Client: The target is a GNAT family acetyltransferase from Bacillota.

Target sequence: MQKLDIIYLADNKEFIQTCASWAYGQWGCQSGGTLDRAIEKFTKGANKVSLPITLLALYDTKPAGMISLWESDFDGKLELSPWLASLYVHPFYRHKNIASCLIKELESRASQLGYSNLFLVTEEAKNLYVKYGWTEIEKVNTAYGKASLMMKSLNKKTLIRII

Starting minibinder: MSREEFEKEVGKYIELVEKIYEMPDLEDKVEGLMNKFDTYVFKYRYTGSEEAQKEALKLFEEIEDYYRKATQ

Predicted complex (target, then binder):
């Protein structure tokens, strides 16, 4: 049986260049970024408790995908935190449910850290996130077009924090 | 309803949920509904959506129904 492991980038820093290359190839090169800035981003984001946190998926010990938790990810929405971001699955590992495993694991670890809510922005994957219990709270625009701002409550004790 | 009236309903909901947390079997049954309630309350507070307010109140009623049946 093939084995999927989801691990902290913080414990496996040899994969920082892998994550940076994926993010640069997927997004950074389309928006004026550089590989060096992506490497810096994932170096700073290799944490386990403080944000940012990056999880790496290994499929039979080979890097297959990543996901991150960021304190701030969307211009003009600084009051919303934290954010699910940098979700990527290498094309070779498509159709193995790795994206859903990464999302579920990030939700679990964010809940363990005491976060009550998660946010994300997606241009094309709204239906995937709705399937996993996320709700669109607003339609927004990004550099890549129209998108959905989505939220999921993680709180097992239903305490609503706002007055 | 008004924002003030809705926030009173949220207060009543919180009192109900505190009782539900003492009942593990019921909590498991309604966990998803409680999470959706939280999300719609957030959406209403954040956007002012009247639909979000109505969805939250509907979920409150459903959760109350589960509680009533579990305590009879």
């Amino acid at each position: 049986m093939q084995k999927l492991d989801i691990i902290y980038l913080a414990d496996n820093k040899e994969f920082i260049q892998t994550c940076a290359s994926w993010a640069y190839g997927q997004w950074g090169c389309q928006s004026g970024g550089t590989l060096d800035r992506a490497i810096e981003k994932f170096t700073k984001g290799a944490n386990k408790v403080s944000l940012p946190i990056t999880l790496l998926a290994l499929y039979d010990t080979k890097p297959a995908g990543m996901i991150s938790l960021w304190e701030s990810d969307f211009d003009g929405k600084l009051e919303l935190s934290p954010w699910l971001a940098s979700l990527y699955v290498h094309p070779f590992y498509r159709h193995k449910n790795i994206a859903s495993c990464l999302i579920k694991e990030l939700e679990s670890r964010a809940s363990q850290l005491g976060y009550s809510n998660l946010f994300l922005v997606t241009e094309e994957a709204k239906n995937l996130y709705v399937k996993y219990g996320w709700t669109e709270i607003e339609k927004v625009n990004t550099a890549y077009g129209k998108a959905s701002l989505m939220m999921k409550s993680l709180n097992k004790k239903t305490l609503i924090r706002i007055i | 309803m008004s924002r003030e009236e809705f926030e009173k309903e949220v207060g009543k909901y919180i009192e109900l949920v505190e009782k539900i947390y003492e009942m593990p079997d019921l909590e498991d049954k309604v966990e998803g509904l409680m999470n959706k309630f939280d999300t719609y309350v957030f959406k209403y507070r954040y956007t002012g959506s009247e639909e979000a307010q109505k969805e939250a109140l509907k979920l409150f009623e459903e959760i109350e129904d589960y509680y009533r049946k579990a305590t009879q």

Consultant: All structures and binding changes here are computed predictions, unconfirmed by measurement.

Client: The first step makes N35D/Y46K in the binder. N35 grazes target S153 and N155, while Y46 hydrogen-bonds to target K77 and E79 and rests against E79 and L80. What happens?

Consultant: Predicted binding is weaker, so the start remains our reference, the best design so far. The variant has no reliable placement on the target. Losing the tyrosine's contacts may matter, but either replacement could be responsible.

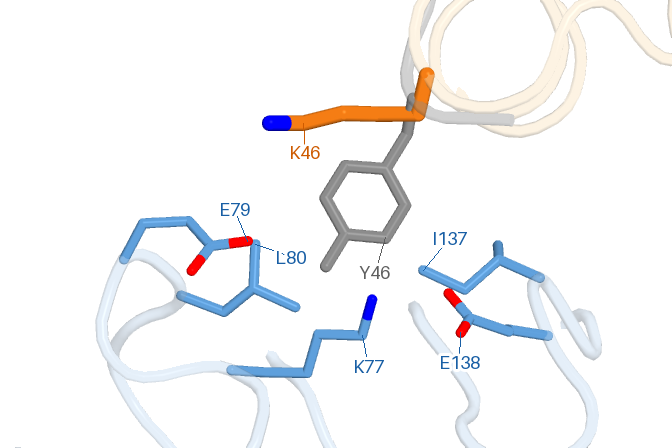
Y46K near target K77, E79 and L80, with the old side chain gray, the new one orange and target residues blue. Only one of the repeated predictions is pictured each time, with dashes for its possible hydrogen bonds; the description keeps to bonds found in a majority of the models.

Client: What about I14T/T47M? I14 lightly brushes target L159 and I160, as T47 does target I137.

Consultant: The modelled interface deteriorates, and its geometry becomes uncertain. A smaller, more polar residue at binder position 14 may suit those nonpolar neighbours poorly, though T47M could also contribute.

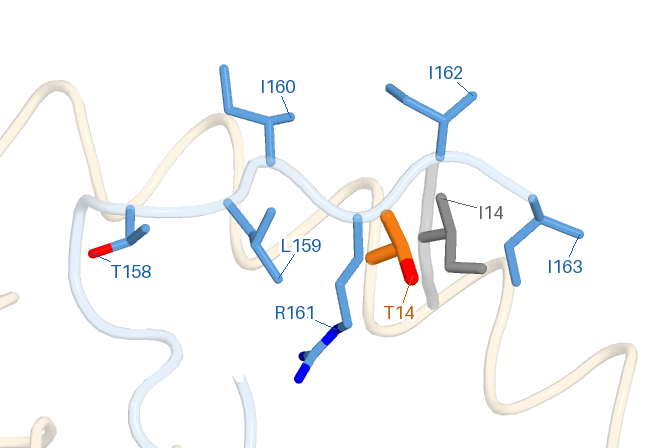
I14T beside target residues T158 to I163.

Client: In F37I/Y46S, F37 lies against target I160, and Y46 meets target K77, E79 and L80. How does that fare?

Consultant: Predicted affinity decreases. No dependable bound arrangement emerges, so I can only suggest that removing both aromatic rings sacrifices useful contact surface.

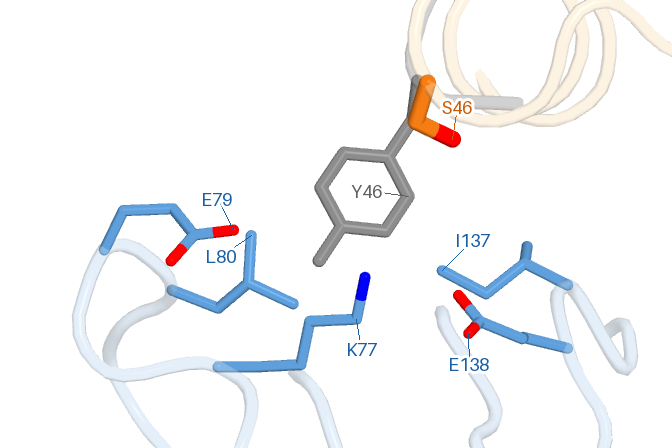
Y46S with target K77, E79 and L80.

Client: And D38N/T39V, in the binder's second helix? D38 touches target T158, and T39 sits on target T135 and M151.

Consultant: The modelled interface improves, making this the reference. N38 hydrogen-bonds to target S153 and touches L159. V39 keeps the threonine's partners and adds target K152 and S153, although binder V41 loses target I160. Valine probably suits the surface around the methionine, while asparagine supplies a hydrogen-bond donor that aspartate lacks. Their contributions cannot be separated.

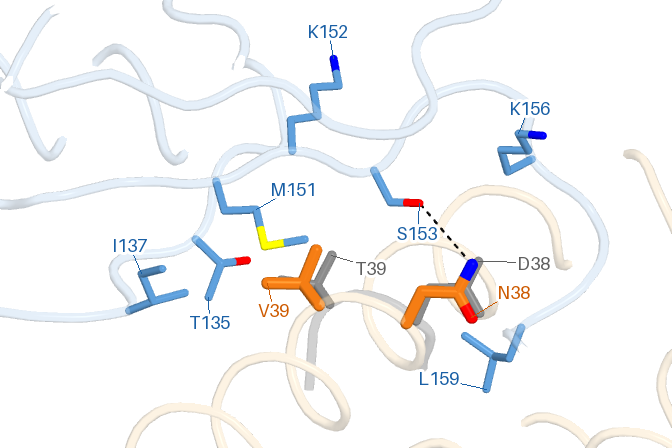
D38N/T39V among target T135, M151, K152, S153 and L159.

Client: Binder Y40 leans on T135 in a target strand. What does Y40S do?

Consultant: The predicted effect is negative. Serine makes no lasting contact with the target, presumably because it cannot span the gap the ring fills.

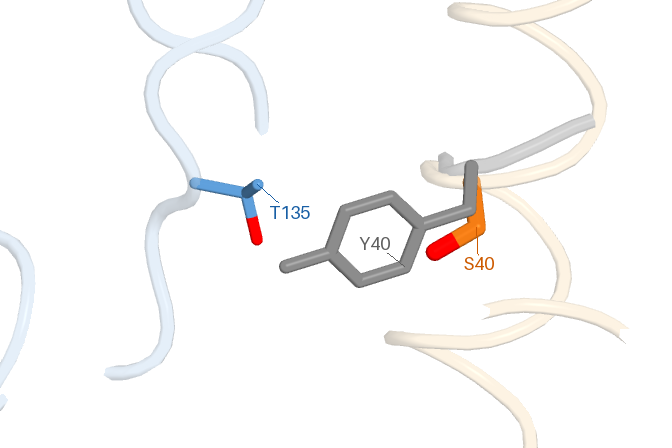
Y40S next to target T135.

Client: Consider E7L/Y46E. E7 has no persistent target partner, while Y46 hydrogen-bonds to target K77 and E79.

Consultant: This design is predicted to bind much more weakly, with no trustworthy bound structure. The new glutamate may be repelled by target E79 and E138, though an effect of E7L cannot be excluded.

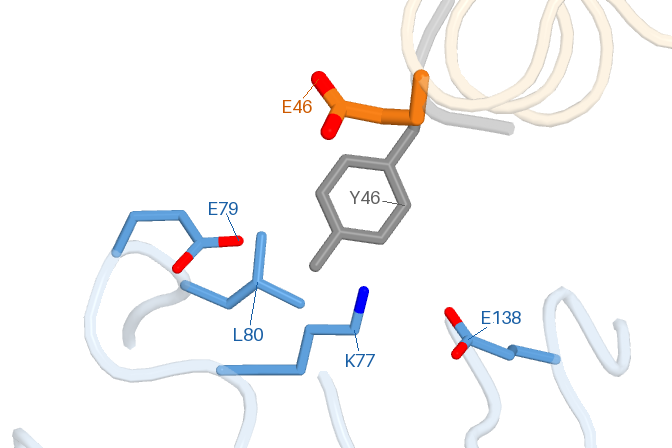
Y46E near target K77, E79, L80 and E138.

Client: How about N38A/R45F? N38 engages target S153 and L159, and R45 touches target I162.

Consultant: Predicted affinity is essentially unchanged, and the reference stays. A38 only skims target S153, F45 has no stable target contact, and binder Y21 loses its hydrogen bond to target K157. However, binder V10 and V41 now reach target L159, and V10 also meets target I163. That nonpolar packing may offset the losses.

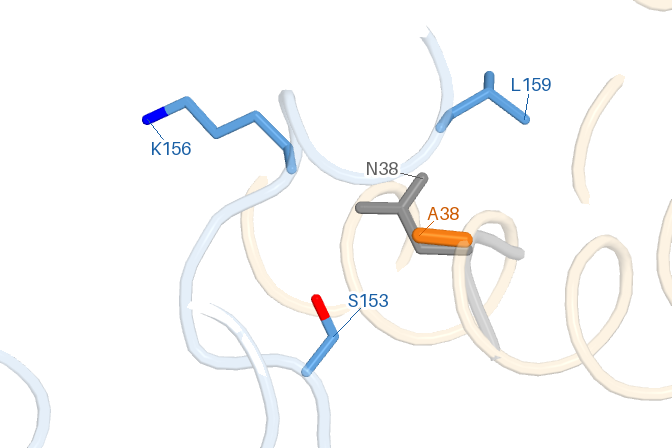
N38A with target S153, K156 and L159.

Client: Y21, in the binder's first helix, lies along target K157 and hydrogen-bonds to its backbone. What follows from Y21E?

Consultant: Predicted binding is stronger, and Y21E joins the reference. The glutamate still touches target K157 and now forms a salt bridge with it, while binder N38 gains a hydrogen bond to the backbone of target N155. An opposite charge seems to serve this loop lysine better than a ring does.

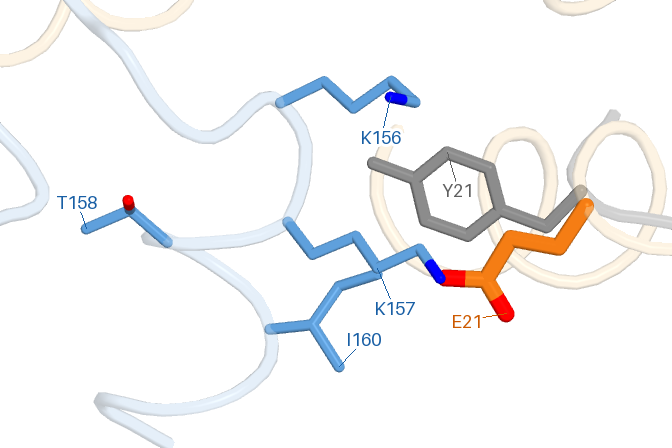
Y21E beside target K156, K157, T158 and I160.

Client: Binder F42 nestles among target L80, F119, I137 and M151. What is the result of F42E?

Consultant: The modelled interface deteriorates sharply, and the binder cannot be placed with confidence. The likely cause is putting a charge into a hydrophobic patch, where it must shed water and cannot reproduce the ring's packing.

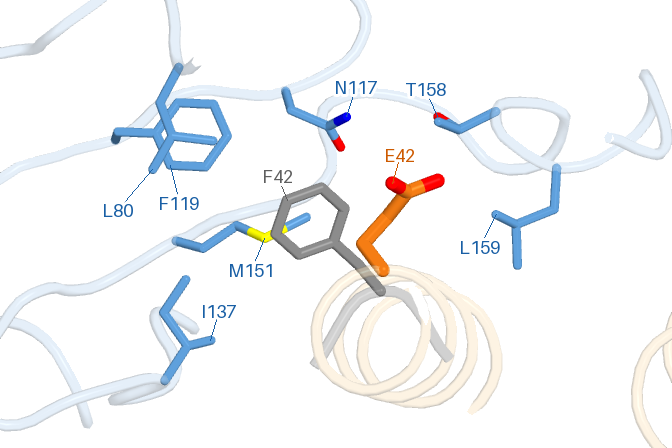
F42E among target L80, F119, I137 and M151.

Client: In V17A/E62K, neither original residue touches the target consistently. Does anything change?

Consultant: Predicted affinity increases, so both replacements are carried forward. A17 settles against target I160, while K62, in the binder's third helix, finds no regular partner on the target. The smaller alanine may let the target's loop approach, but a longer-range charge effect from E62K is also possible.

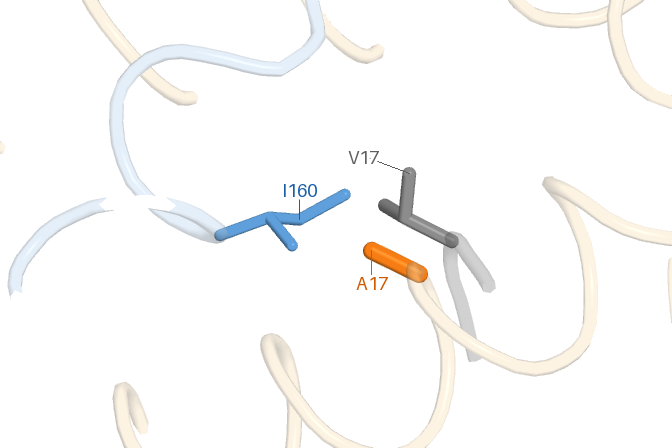
V17A next to target I160.

Client: Take E21L/N35D. E21 has its salt bridge to target K157. N35 contacts target S153 and K156, hydrogen-bonding to the latter's backbone.

Consultant: The predicted effect is strongly negative. L21 touches target K156 and offers no salt bridge, D35 retains only target S153, and binder N38 loses its bond to the backbone of target N155. Both replacements plausibly erode the polar network holding this loop.

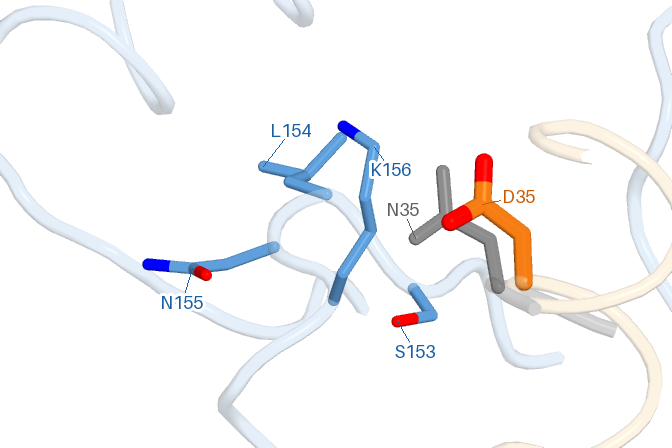
N35D alongside target S153, L154, N155 and K156.

Client: What of E31H/V39R? E31 forms a salt bridge with target K156, and V39 covers target T135, M151, K152 and S153.

Consultant: Predicted binding is far weaker, and no convincing complex emerges. Arginine is probably too bulky and charged for the valine's site, and a mostly neutral histidine would give up the salt bridge. Either could dominate.

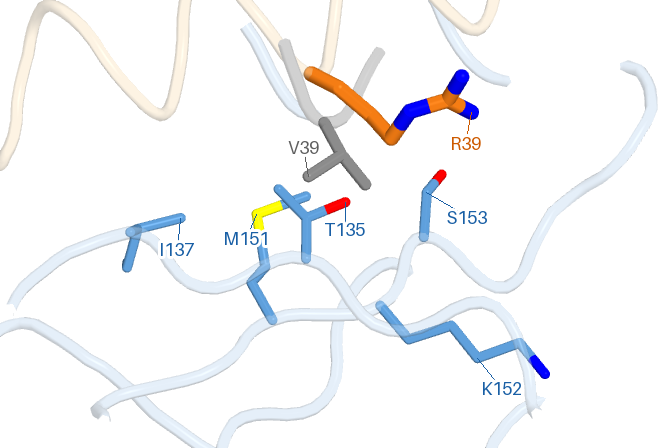
V39R with target T135, I137, M151, K152 and S153.

Client: Y40N changes the tyrosine resting on target T135. How does asparagine do?

Consultant: Predicted affinity decreases steeply. Like serine, asparagine fails to maintain target contact, suggesting the large ring is useful. The lost contact alone hardly explains the size of the drop.

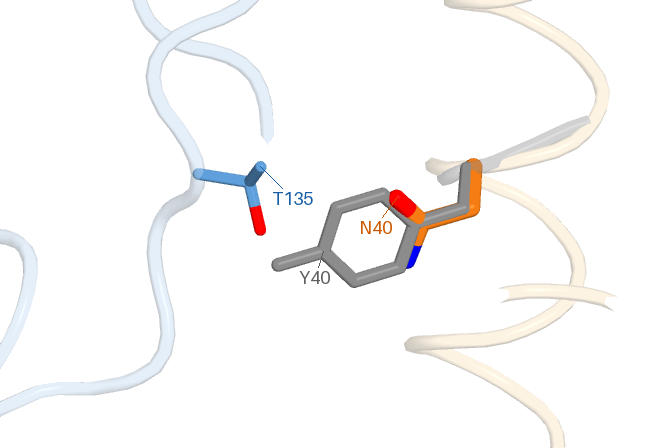
Y40N beside target T135.

Client: And Y40V/Y46L? Y40 touches target T135, while Y46 engages target K77, E79 and L80.

Consultant: The modelled interface deteriorates greatly. V40 loses touch with the target, L46 trades the tyrosine's partners for target I137, and binder A17 parts from target I160. Nonpolar character alone apparently cannot replace the combined reach and hydrogen bonding of these tyrosines.

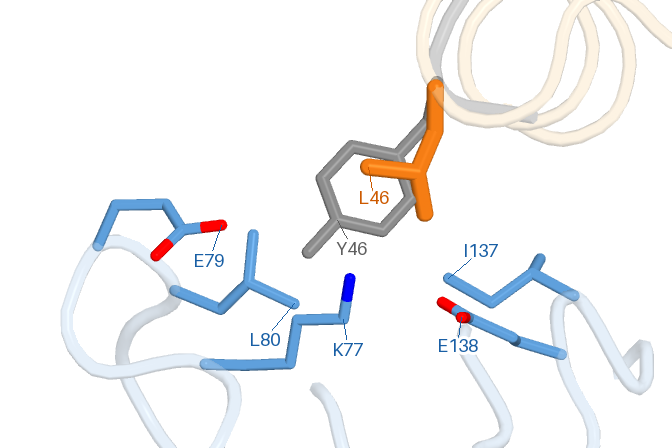
Y46L near target K77, E79, L80 and I137.

Client: In V39I/K43E, V39 sits over target T135 and M151 to S153. K43 lies on target I137 and hydrogen-bonds to the backbone of target E136. What happens?

Consultant: The variant is predicted to bind far more weakly, and its position on the target is unresolved. Glutamate cannot donate the lysine's hydrogen bond and may be repelled by target E136. Isoleucine might also crowd the valine's site.

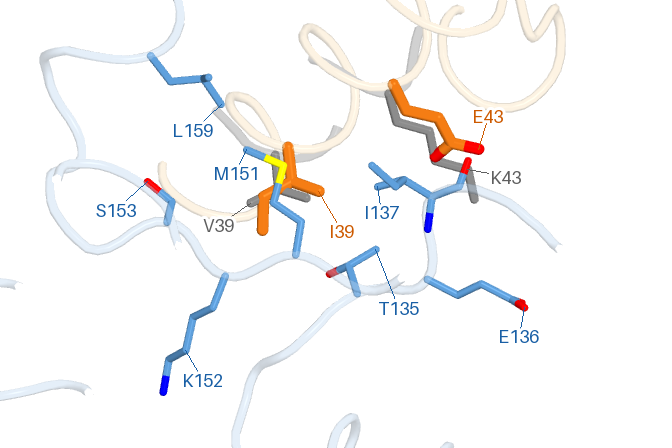
V39I/K43E with target T135, E136, I137 and M151.

Client: How does E21D/Y46R turn out? E21 pairs with target K157, and Y46 contacts target K77, E79 and L80.

Consultant: This design is predicted to bind more tightly and becomes the reference. D21 preserves the salt bridge to target K157. R46 gives up the tyrosine's hydrogen bonds, stays against target L80 and forms a salt bridge with target E138. That new pairing may help, though the shorter acid at position 21 could too. Lysine at 46 appears only alongside N35D, so the first step says little about positive charge itself.

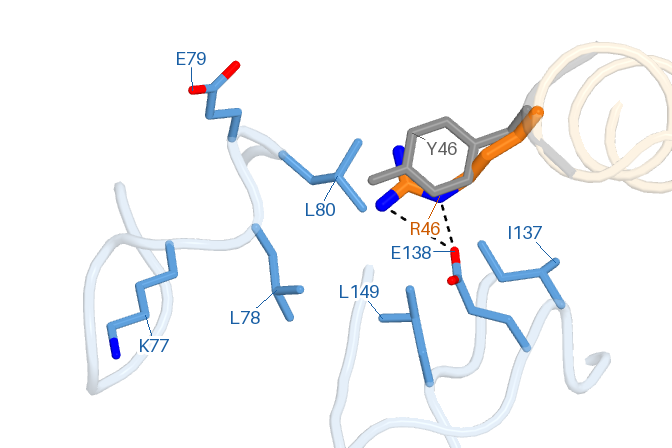
Y46R among target K77, E79, L80 and E138.

Client: Which design is best overall?

Consultant: The one carrying V17A/Y21D/D38N/T39V/Y46R/E62K. Its predicted binding is far stronger than the start's, and its interface is modelled with confidence.

Final sequence: MSREEFEKEVGKYIELAEKIDEMPDLEDKVEGLMNKFNVYVFKYRRTGSEEAQKEALKLFEKIEDYYRKATQ

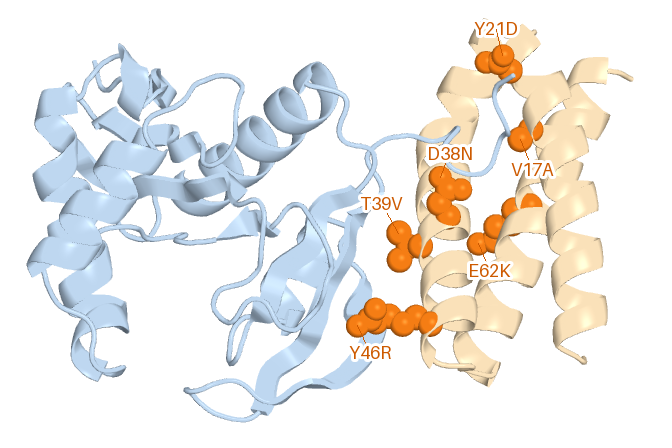
The final complex, with the target pale blue, the binder pale orange and side chains that differ from the start as orange spheres.

Client: What does this target want from a binder?

Consultant: The predictions favor a nonpolar centre on the binder's second helix, with aromatic F42 against target F119, I137 and M151, and compact V39 over target T135 and M151 to S153. Beside them, the Y40 ring reaches target T135, and K43 donates a hydrogen bond to the backbone of target E136.

Around that centre, they favor complementary polar groups: acids at binder positions 21 and 31 for target K157 and K156, asparagines at 35 and 38 for target S153 and the adjoining backbone, and arginine at 46 for target E138. Position 38 appears tolerant, at least alongside R45F. On the first helix, a small residue at 17 fits against target I160.

The clearest things to avoid are an acid at binder position 42 and small polar residues at 40. Paired replacements also argue, less directly, against acids at 35, 43 or 46, bulkier residues at 39, and removing the salt bridges to the target's loop lysines.